Engineer: This site on a PadR-family transcription regulator domain from Haloprofundus mixes greasy helical surface with acidic side chains. How does an 85-residue minibinder cover the first without stranding the second away from water?

The target is MRRNNRQTNESCVVPPEAATAITPLTGFQRDTLCVVAALDDAAPTGVVIAQTLGDIYEEEITSGRVYQNLRTLVEADLLEKRPIDGRTNAYTVTESSCDGLRAYAAWTEACVEAVGEPHPLFAI

The starting binder is SDDADHPNETPEEFLRRKMFDVILTMVYVRAVARMRAAGVPERDLEALRRFYLRILALVRAGTLTYKEFKRLMKRLRAQVRRALQ

Predicted structure:
């Protein structure tokens, strides 16, 4: 069992700089980004993304909410939108979002590993 | 990576299998976080993990219809609710 991880002390308190694209996002925006990343090899459409989020949350999610947040993520350079036909777009994650998600996940994992250990507040 | 277990999978079947995996995994991860925050016993976490792994195996076999998947998800969520009571 690893109780003392060197990354845990600093990573747990302050998110890494690479995660700064992710930290200002709402939980819904972050979940949306995660869904697109996880489905990347299927080139998900907005309808697929909305359905997947609705099933995760166990609630109906309006298409307006989903598309508004997809637009915000595209404008933030976290998603790319590619037309399939005149009404339908596929979405993919950008390198920036992949780097950010990877860093954010590592930070949250470090925070979980620190549970029950002396808090690294001394290092702040 | 390539999924060699599904050589004749249609594009629709491929998408469905990936969607089920994402839905199941995100629901499970959120459930574990909630159960740990509520201080549920480790035995309840392990029971949920065993059920999750059984559903995951079915998802990855590519054999579940949407109706069957929804029924399994309903049972998983009910187990979480019981543990949180």

Analyst: Mostly through its first helix, with help from its third. Every structure and binding outcome here is a computational prediction, not an observation. Changes are always in the binder, and each variant builds on, and is compared with, the best design so far.

Engineer: What about phenylalanine 14 to histidine, with alanine 33 to glycine? Phe14 rests on target Asp41 and Ala42; Ala33 has no steady contact.

Analyst: Predicted binding is improved, and both carry forward. His14 hydrogen-bonds to Asp41, plausibly suiting that carboxylate better than a nonpolar ring, although binder Arg30 loses its salt bridge to target Asp31. Gly33 stays unengaged, and its share is unknown.

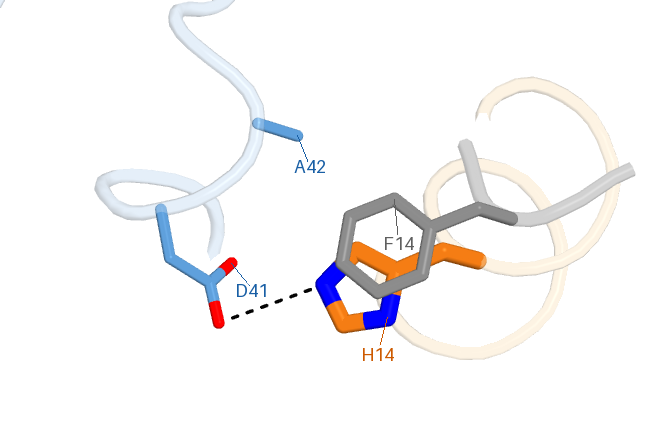
Phenylalanine 14 to histidine near Asp41 and Ala42, with the old side chain gray, the new orange and target residues blue. Dashes in these pictures mark polar contacts in a single prediction; the text goes by what most predictions agree on, which may be fewer bonds.

Engineer: Valine 27 to lysine, with arginine 30 to glutamine? They lie against target Ile56 and Tyr57, respectively.

Analyst: Predicted binding is greatly reduced. Lys27 gains a salt bridge to Glu58, but Gln30 only grazes the target, and binder Arg77 loses a backbone hydrogen bond to Asp55. The new charge pair apparently cannot compensate.

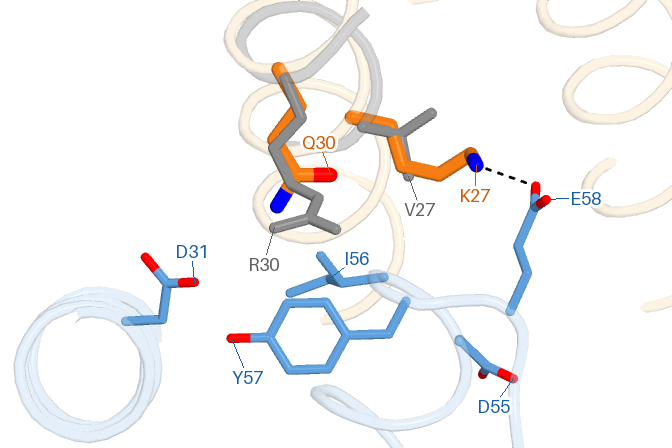
Lysine 27 and glutamine 30 near target Ile56, Tyr57 and Glu58.

Engineer: And at those positions, valine 27 to methionine with arginine 30 to leucine?

Analyst: That pair reduces predicted binding. Leu30 keeps the Tyr57 contact, but Met27 scarcely reaches Ile56, so looser packing may be responsible.

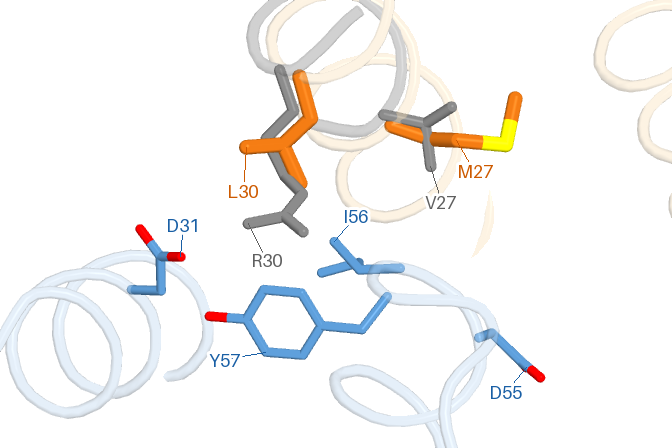
Methionine 27 and leucine 30 near target Ile56 and Tyr57.

Engineer: Histidine 14 to valine, with lysine 18 to isoleucine? His14 bonds to target Asp41, while Lys18 brushes Ala38, Leu39 and Asp41.

Analyst: Predicted binding is sharply reduced, and no reliable complex emerges. Asp41 may be left without a polar partner, and both replacements are beta-branched, which helices tend to dislike.

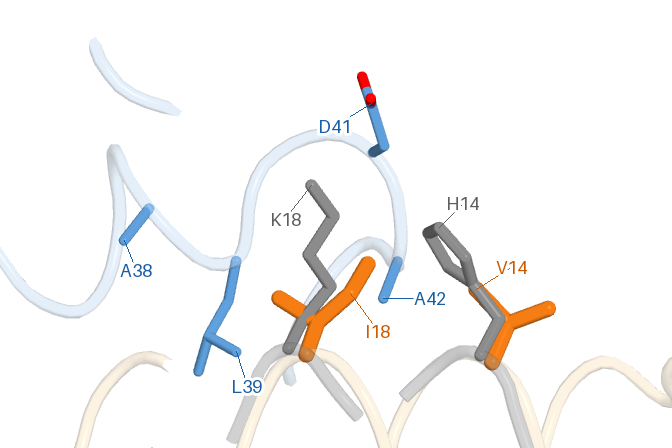
Valine 14 and isoleucine 18 near target Ala38, Leu39 and Asp41.

Engineer: Isoleucine 23 to valine, with valine 27 to tyrosine? Ile23 covers target Thr52, Asp55 and Ile56; Val27 shares Ile56.

Analyst: Predicted binding is essentially unchanged, so neither is kept. Val23 holds the same contacts, and Tyr27 trades Ile56 for a hydrogen bond to Glu58. Binder Tyr66 loses its bond to Asp55; gains and losses may cancel.

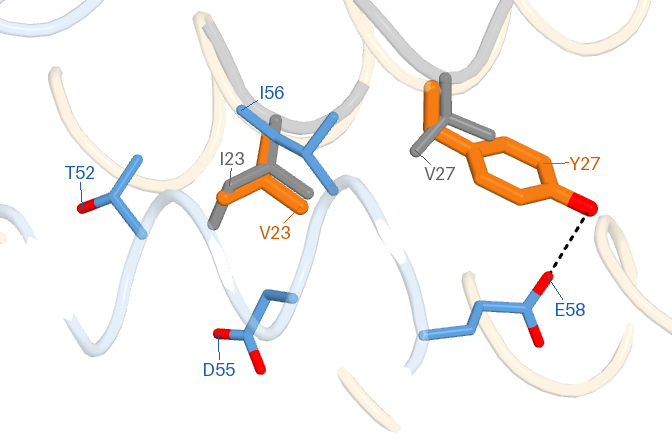
Valine 23 and tyrosine 27 near target Thr52, Ile56 and Glu58.

Engineer: Histidine 14 to arginine, with methionine 19 to threonine? His14 pairs with target Asp41, and Met19 spans Leu39, Val48 and Gln51.

Analyst: Here predicted binding is reduced. Arg14 forms a salt bridge with Asp41, but Thr19 touches only Thr52, probably too short to replace methionine's packing.

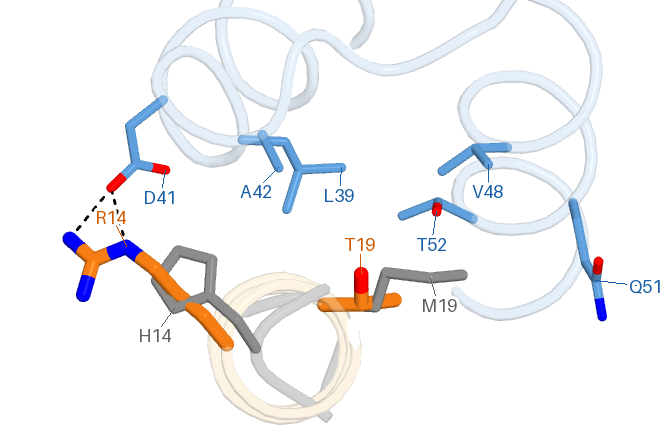
Arginine 14 and threonine 19 near target Leu39, Asp41 and Thr52.

Engineer: Methionine 19 to aspartate, with valine 27 to glutamate? That concerns the Leu39 patch and Ile56 again.

Analyst: Predicted binding is heavily reduced, with no trustworthy pose. Both changes put negative charge against greasy spots bordered by acids, so repulsion and lost packing are likely.

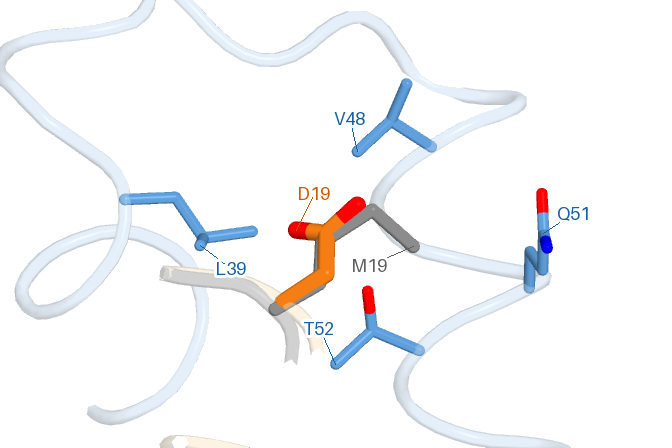
Aspartate 19, laid onto the earlier pose, near target Leu39, Val48 and Gln51.

Engineer: Methionine 19 to arginine, with methionine 26 to leucine? Met19 sits on that same patch, Met26 on target Asp31 and Ile56.

Analyst: With these, predicted binding is improved, and both stay. Arg19 lies along Leu39, hydrogen-bonds to Thr52 and forms a salt bridge with Asp55, while Leu26 preserves methionine's contacts. Arginine's greasy stem and charged tip seem suited to this mixed surface, though its effect isn't isolated.

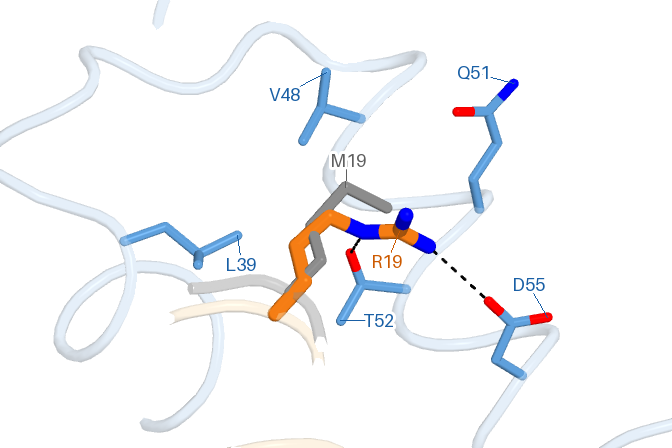
Methionine 19 to arginine near target Leu39, Thr52 and Asp55.

Engineer: Valine 29 to arginine, with phenylalanine 51 to leucine in the second helix? Neither steadily touches the target.

Analyst: Predicted binding is greatly reduced. Neither replacement makes contact, and binder Leu26 slips off target Asp31. The contacts explain little; Phe51 might support the binder's own fold.

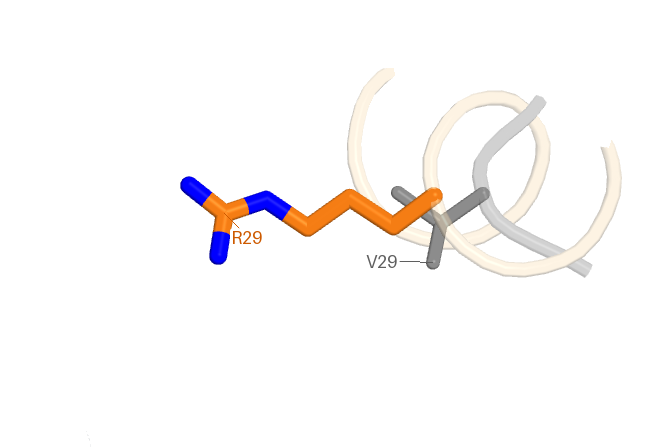
Valine 29 to arginine, with no target residue close enough to draw.

Engineer: Valine 22 to serine, with arginine 77 to phenylalanine? Val22 meets target Val35 and Ala38. Arg77 bonds to the backbone of Asp55 and Ile56 and pairs with Glu58.

Analyst: The result is sharply reduced predicted binding, without a dependable pose. Serine offers little nonpolar surface, and phenylalanine's ring cannot replace those hydrogen bonds or the charge. Either loss could matter.

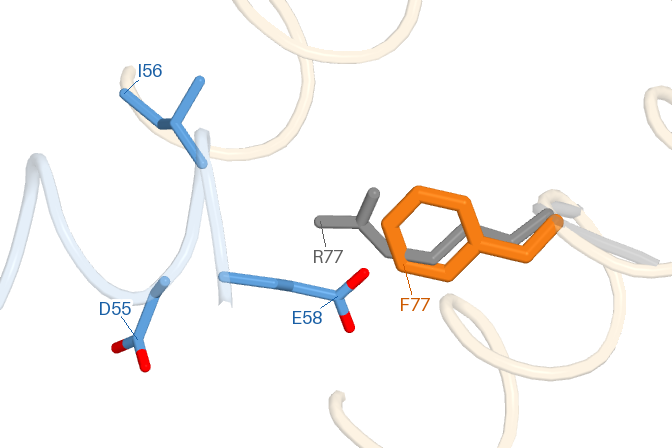
Phenylalanine 77, laid onto the earlier pose, near target Asp55, Ile56 and Glu58.

Engineer: Valine 29 to arginine, now with arginine 30 to histidine? Val29 is unengaged; Arg30 currently touches target Tyr57 and pairs with Glu60.

Analyst: Predicted binding is improved, and both are retained. Arg29 reaches target Ile124, and His30 hydrogen-bonds to Asp31, perhaps satisfying an acid beside the packed surface. Arg29's differing outcomes suggest that the accompanying change matters.

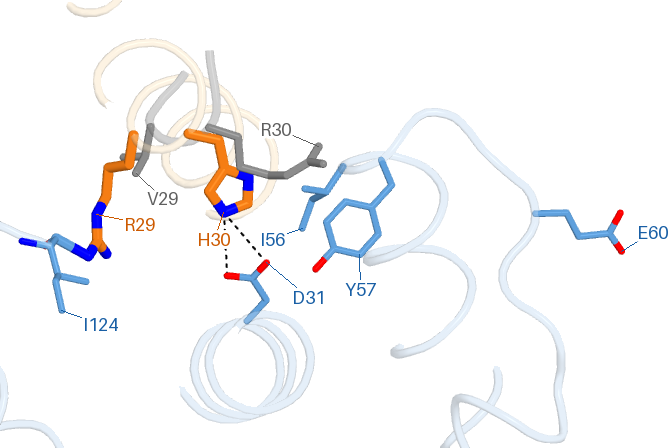
Arginine 29 and histidine 30 near target Asp31, Tyr57, Glu60 and Ile124.

Engineer: Arginine 19 to glutamate, with arginine 77 to aspartate? Their salt bridges go to target Asp55 and Glu58.

Analyst: Predicted binding is drastically reduced, and the binder finds no convincing placement. Reversing both charges presumably turns attraction into repulsion.

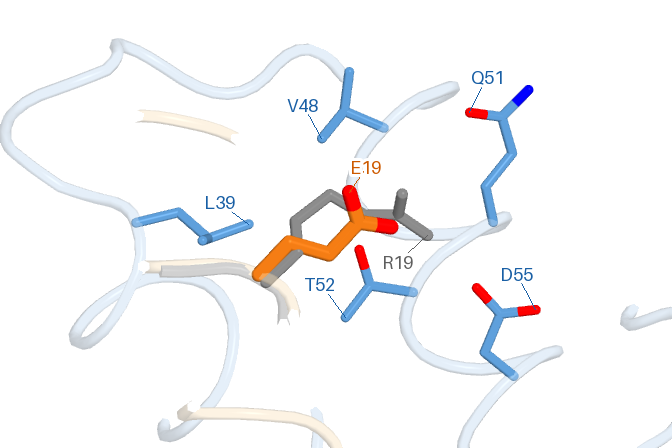
Glutamate 19, laid onto the earlier pose, near target Thr52 and Asp55.

Engineer: Arginine 34 to aspartate, with arginine 36 to valine? Neither has a steady target partner.

Analyst: This pair improves predicted binding and carries forward. Val36 settles against target His119, while Asp34 makes no steady contact. A compact nonpolar side chain may extend the interface toward the target's C-terminal end, though Asp34 could contribute indirectly.

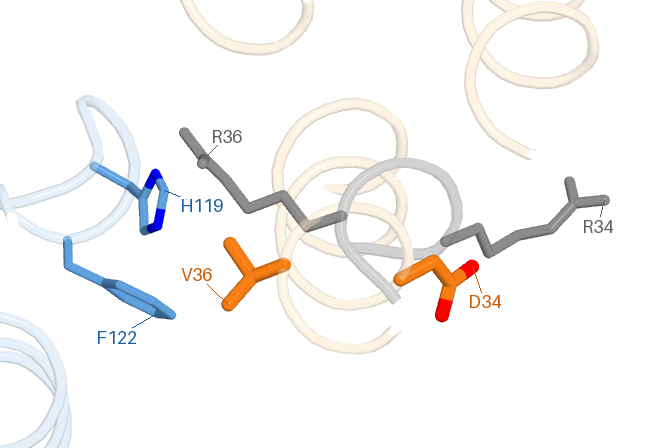
Aspartate 34 and valine 36 with target His119 and Phe122.

Engineer: Arginine 29 to isoleucine, with leucine 45 to methionine? They now rest on target Leu121 and His119, respectively.

Analyst: Predicted binding is reduced. Both contacts disappear, suggesting that this edge of the interface depends on reach and shape more than greasiness.

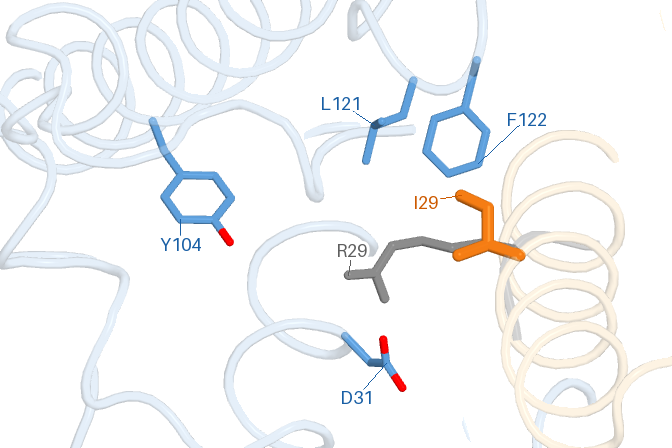
Arginine 29 to isoleucine near target Asp31, Tyr104, Leu121 and Phe122.

Engineer: Isoleucine 23 to serine, with glutamate 42 to phenylalanine? Ile23 covers target Thr52, Asp55 and Ile56; Glu42 has no steady partner.

Analyst: Predicted binding is strongly reduced. Ser23 hardly touches those residues, and Phe42 adds no contact. Serine probably leaves a gap that valine could still fill.

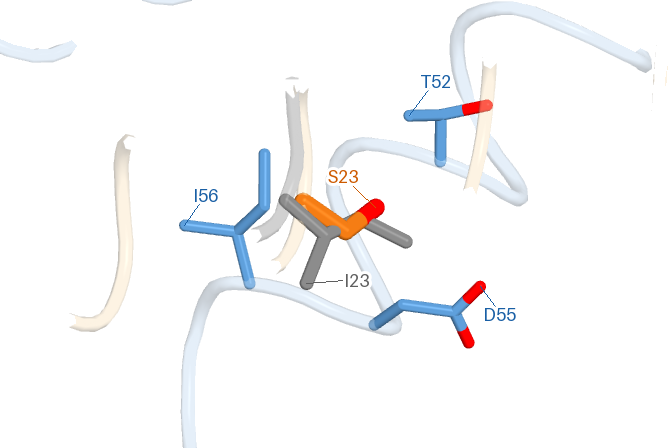
Isoleucine 23 to serine near target Thr52, Asp55 and Ile56.

Engineer: Arginine 19 to methionine, with arginine 29 to tyrosine? Arg19 engages target Leu39, Gln51, Thr52 and Asp55; Arg29 touches Leu121.

Analyst: These leave predicted binding reduced. Met19 keeps only Leu39, and Tyr29 has no steady contact. Losing Arg19's polar network is a likely contributor.

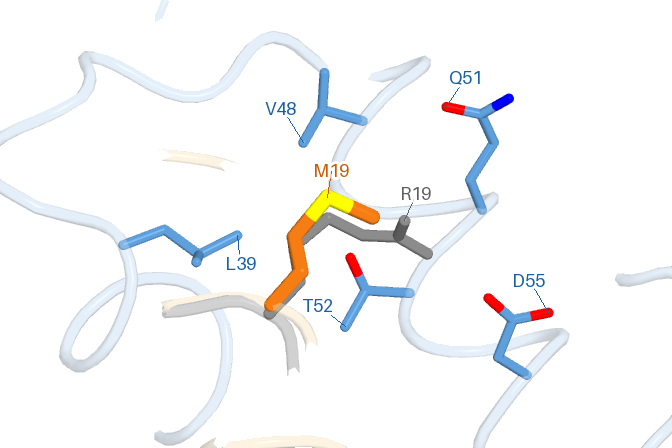
Arginine 19 to methionine near target Leu39, Gln51, Thr52 and Asp55.

Engineer: Arginine 29 to phenylalanine, with aspartate 34 to methionine? Only Arg29 has a target contact, at Leu121.

Analyst: Predicted binding is greatly reduced. Neither newcomer engages, and binder Leu26 loses target Cys34. Added nonpolar surface without a partner may be a liability, but the contacts don't fully explain so large a drop.

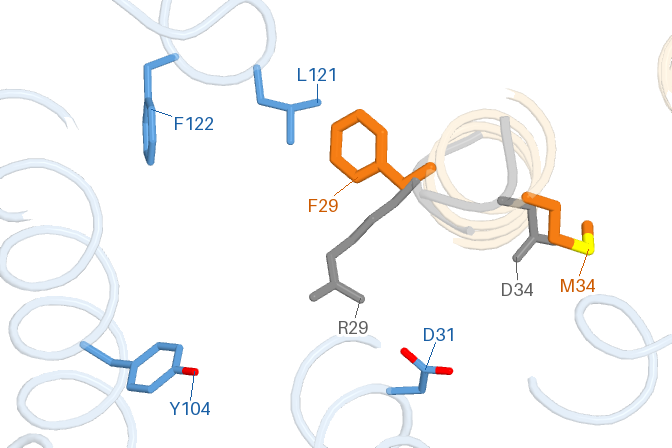
Phenylalanine 29 and methionine 34 with target Asp31, Tyr104, Leu121 and Phe122.

Engineer: Arginine 19 to lysine, with tyrosine 28 to isoleucine? Arg19 holds its network around target Asp55, and Tyr28 leans on Pro120.

Analyst: Predicted binding is reduced. Lys19 keeps only Leu39, and Ile28 loses Pro120. Charge alone seems insufficient at 19, where arginine's broad tip can make several hydrogen bonds, though the lost ring may matter too.

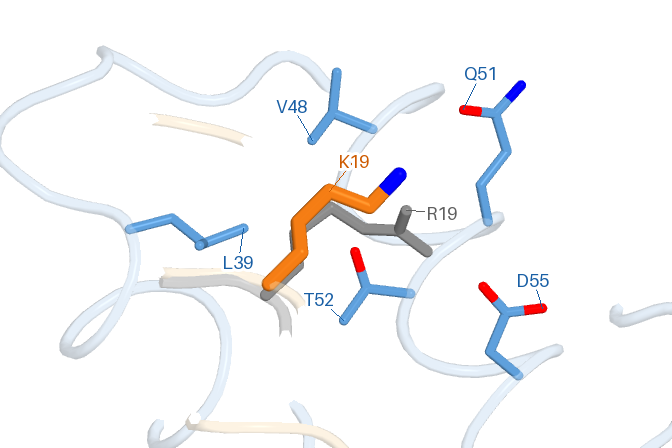
Arginine 19 to lysine near target Leu39, Gln51, Thr52 and Asp55.

Engineer: Isoleucine 23 to leucine, with valine 27 to isoleucine? Both currently press on target Ile56.

Analyst: Predicted binding is severely reduced, with no credible pose. The chemistry is conserved, so altered shape around Ile56 is the suspect, but there are no modelled contacts to confirm it.

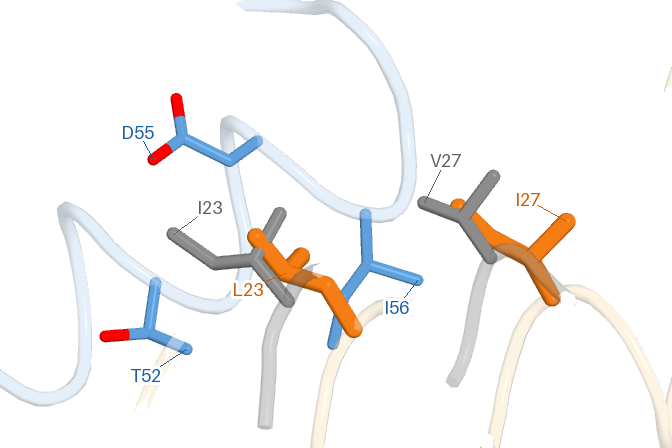
Leucine 23 and isoleucine 27 near target Thr52, Asp55 and Ile56.

Engineer: Which design comes out best overall?

Analyst: The one carrying His14, Arg19, Leu26, Arg29, His30, Gly33, Asp34 and Val36. Its predicted binding is greatly improved over the start, and its interface is modelled confidently, although binder Asp3 sits near the like-charged target Asp41.

Its sequence is SDDADHPNETPEEHLRRKRFDVILTLVYRHAVGDMVAAGVPERDLEALRRFYLRILALVRAGTLTYKEFKRLMKRLRAQVRRALQ

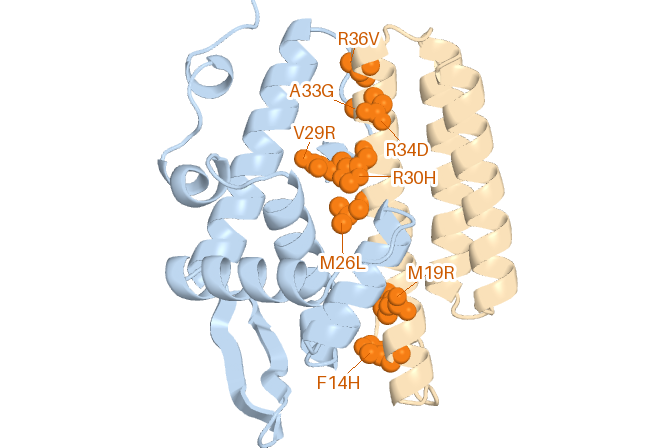
The final complex, target pale blue and binder pale orange, with side chains that differ from the start as orange spheres.

Engineer: So what does this target want?

Analyst: The predictions favor a closely fitted nonpolar stripe on the binder: Leu15 on target Leu39 and Val48, Val22 on Val35 and Ala38, and Ile23, Leu26 and Val27 around Ile56. They favor donors for the surrounding acids: His14 for Asp41, His30 for Asp31, Arg19 for Asp55, and Arg77 for Glu58 and the nearby backbone. Binder Tyr28, Arg29, Val32, Val36, Leu45 and Arg49 extend the packing across target His119, Pro120 and Leu121.

Since the changes come in pairs, individual credit is uncertain. Still, the predictions argue against acids at binder positions 19, 27 or 77, serine in the stripe, nonpolar replacements for Arg29, and assuming that a similar side chain will fit the same space.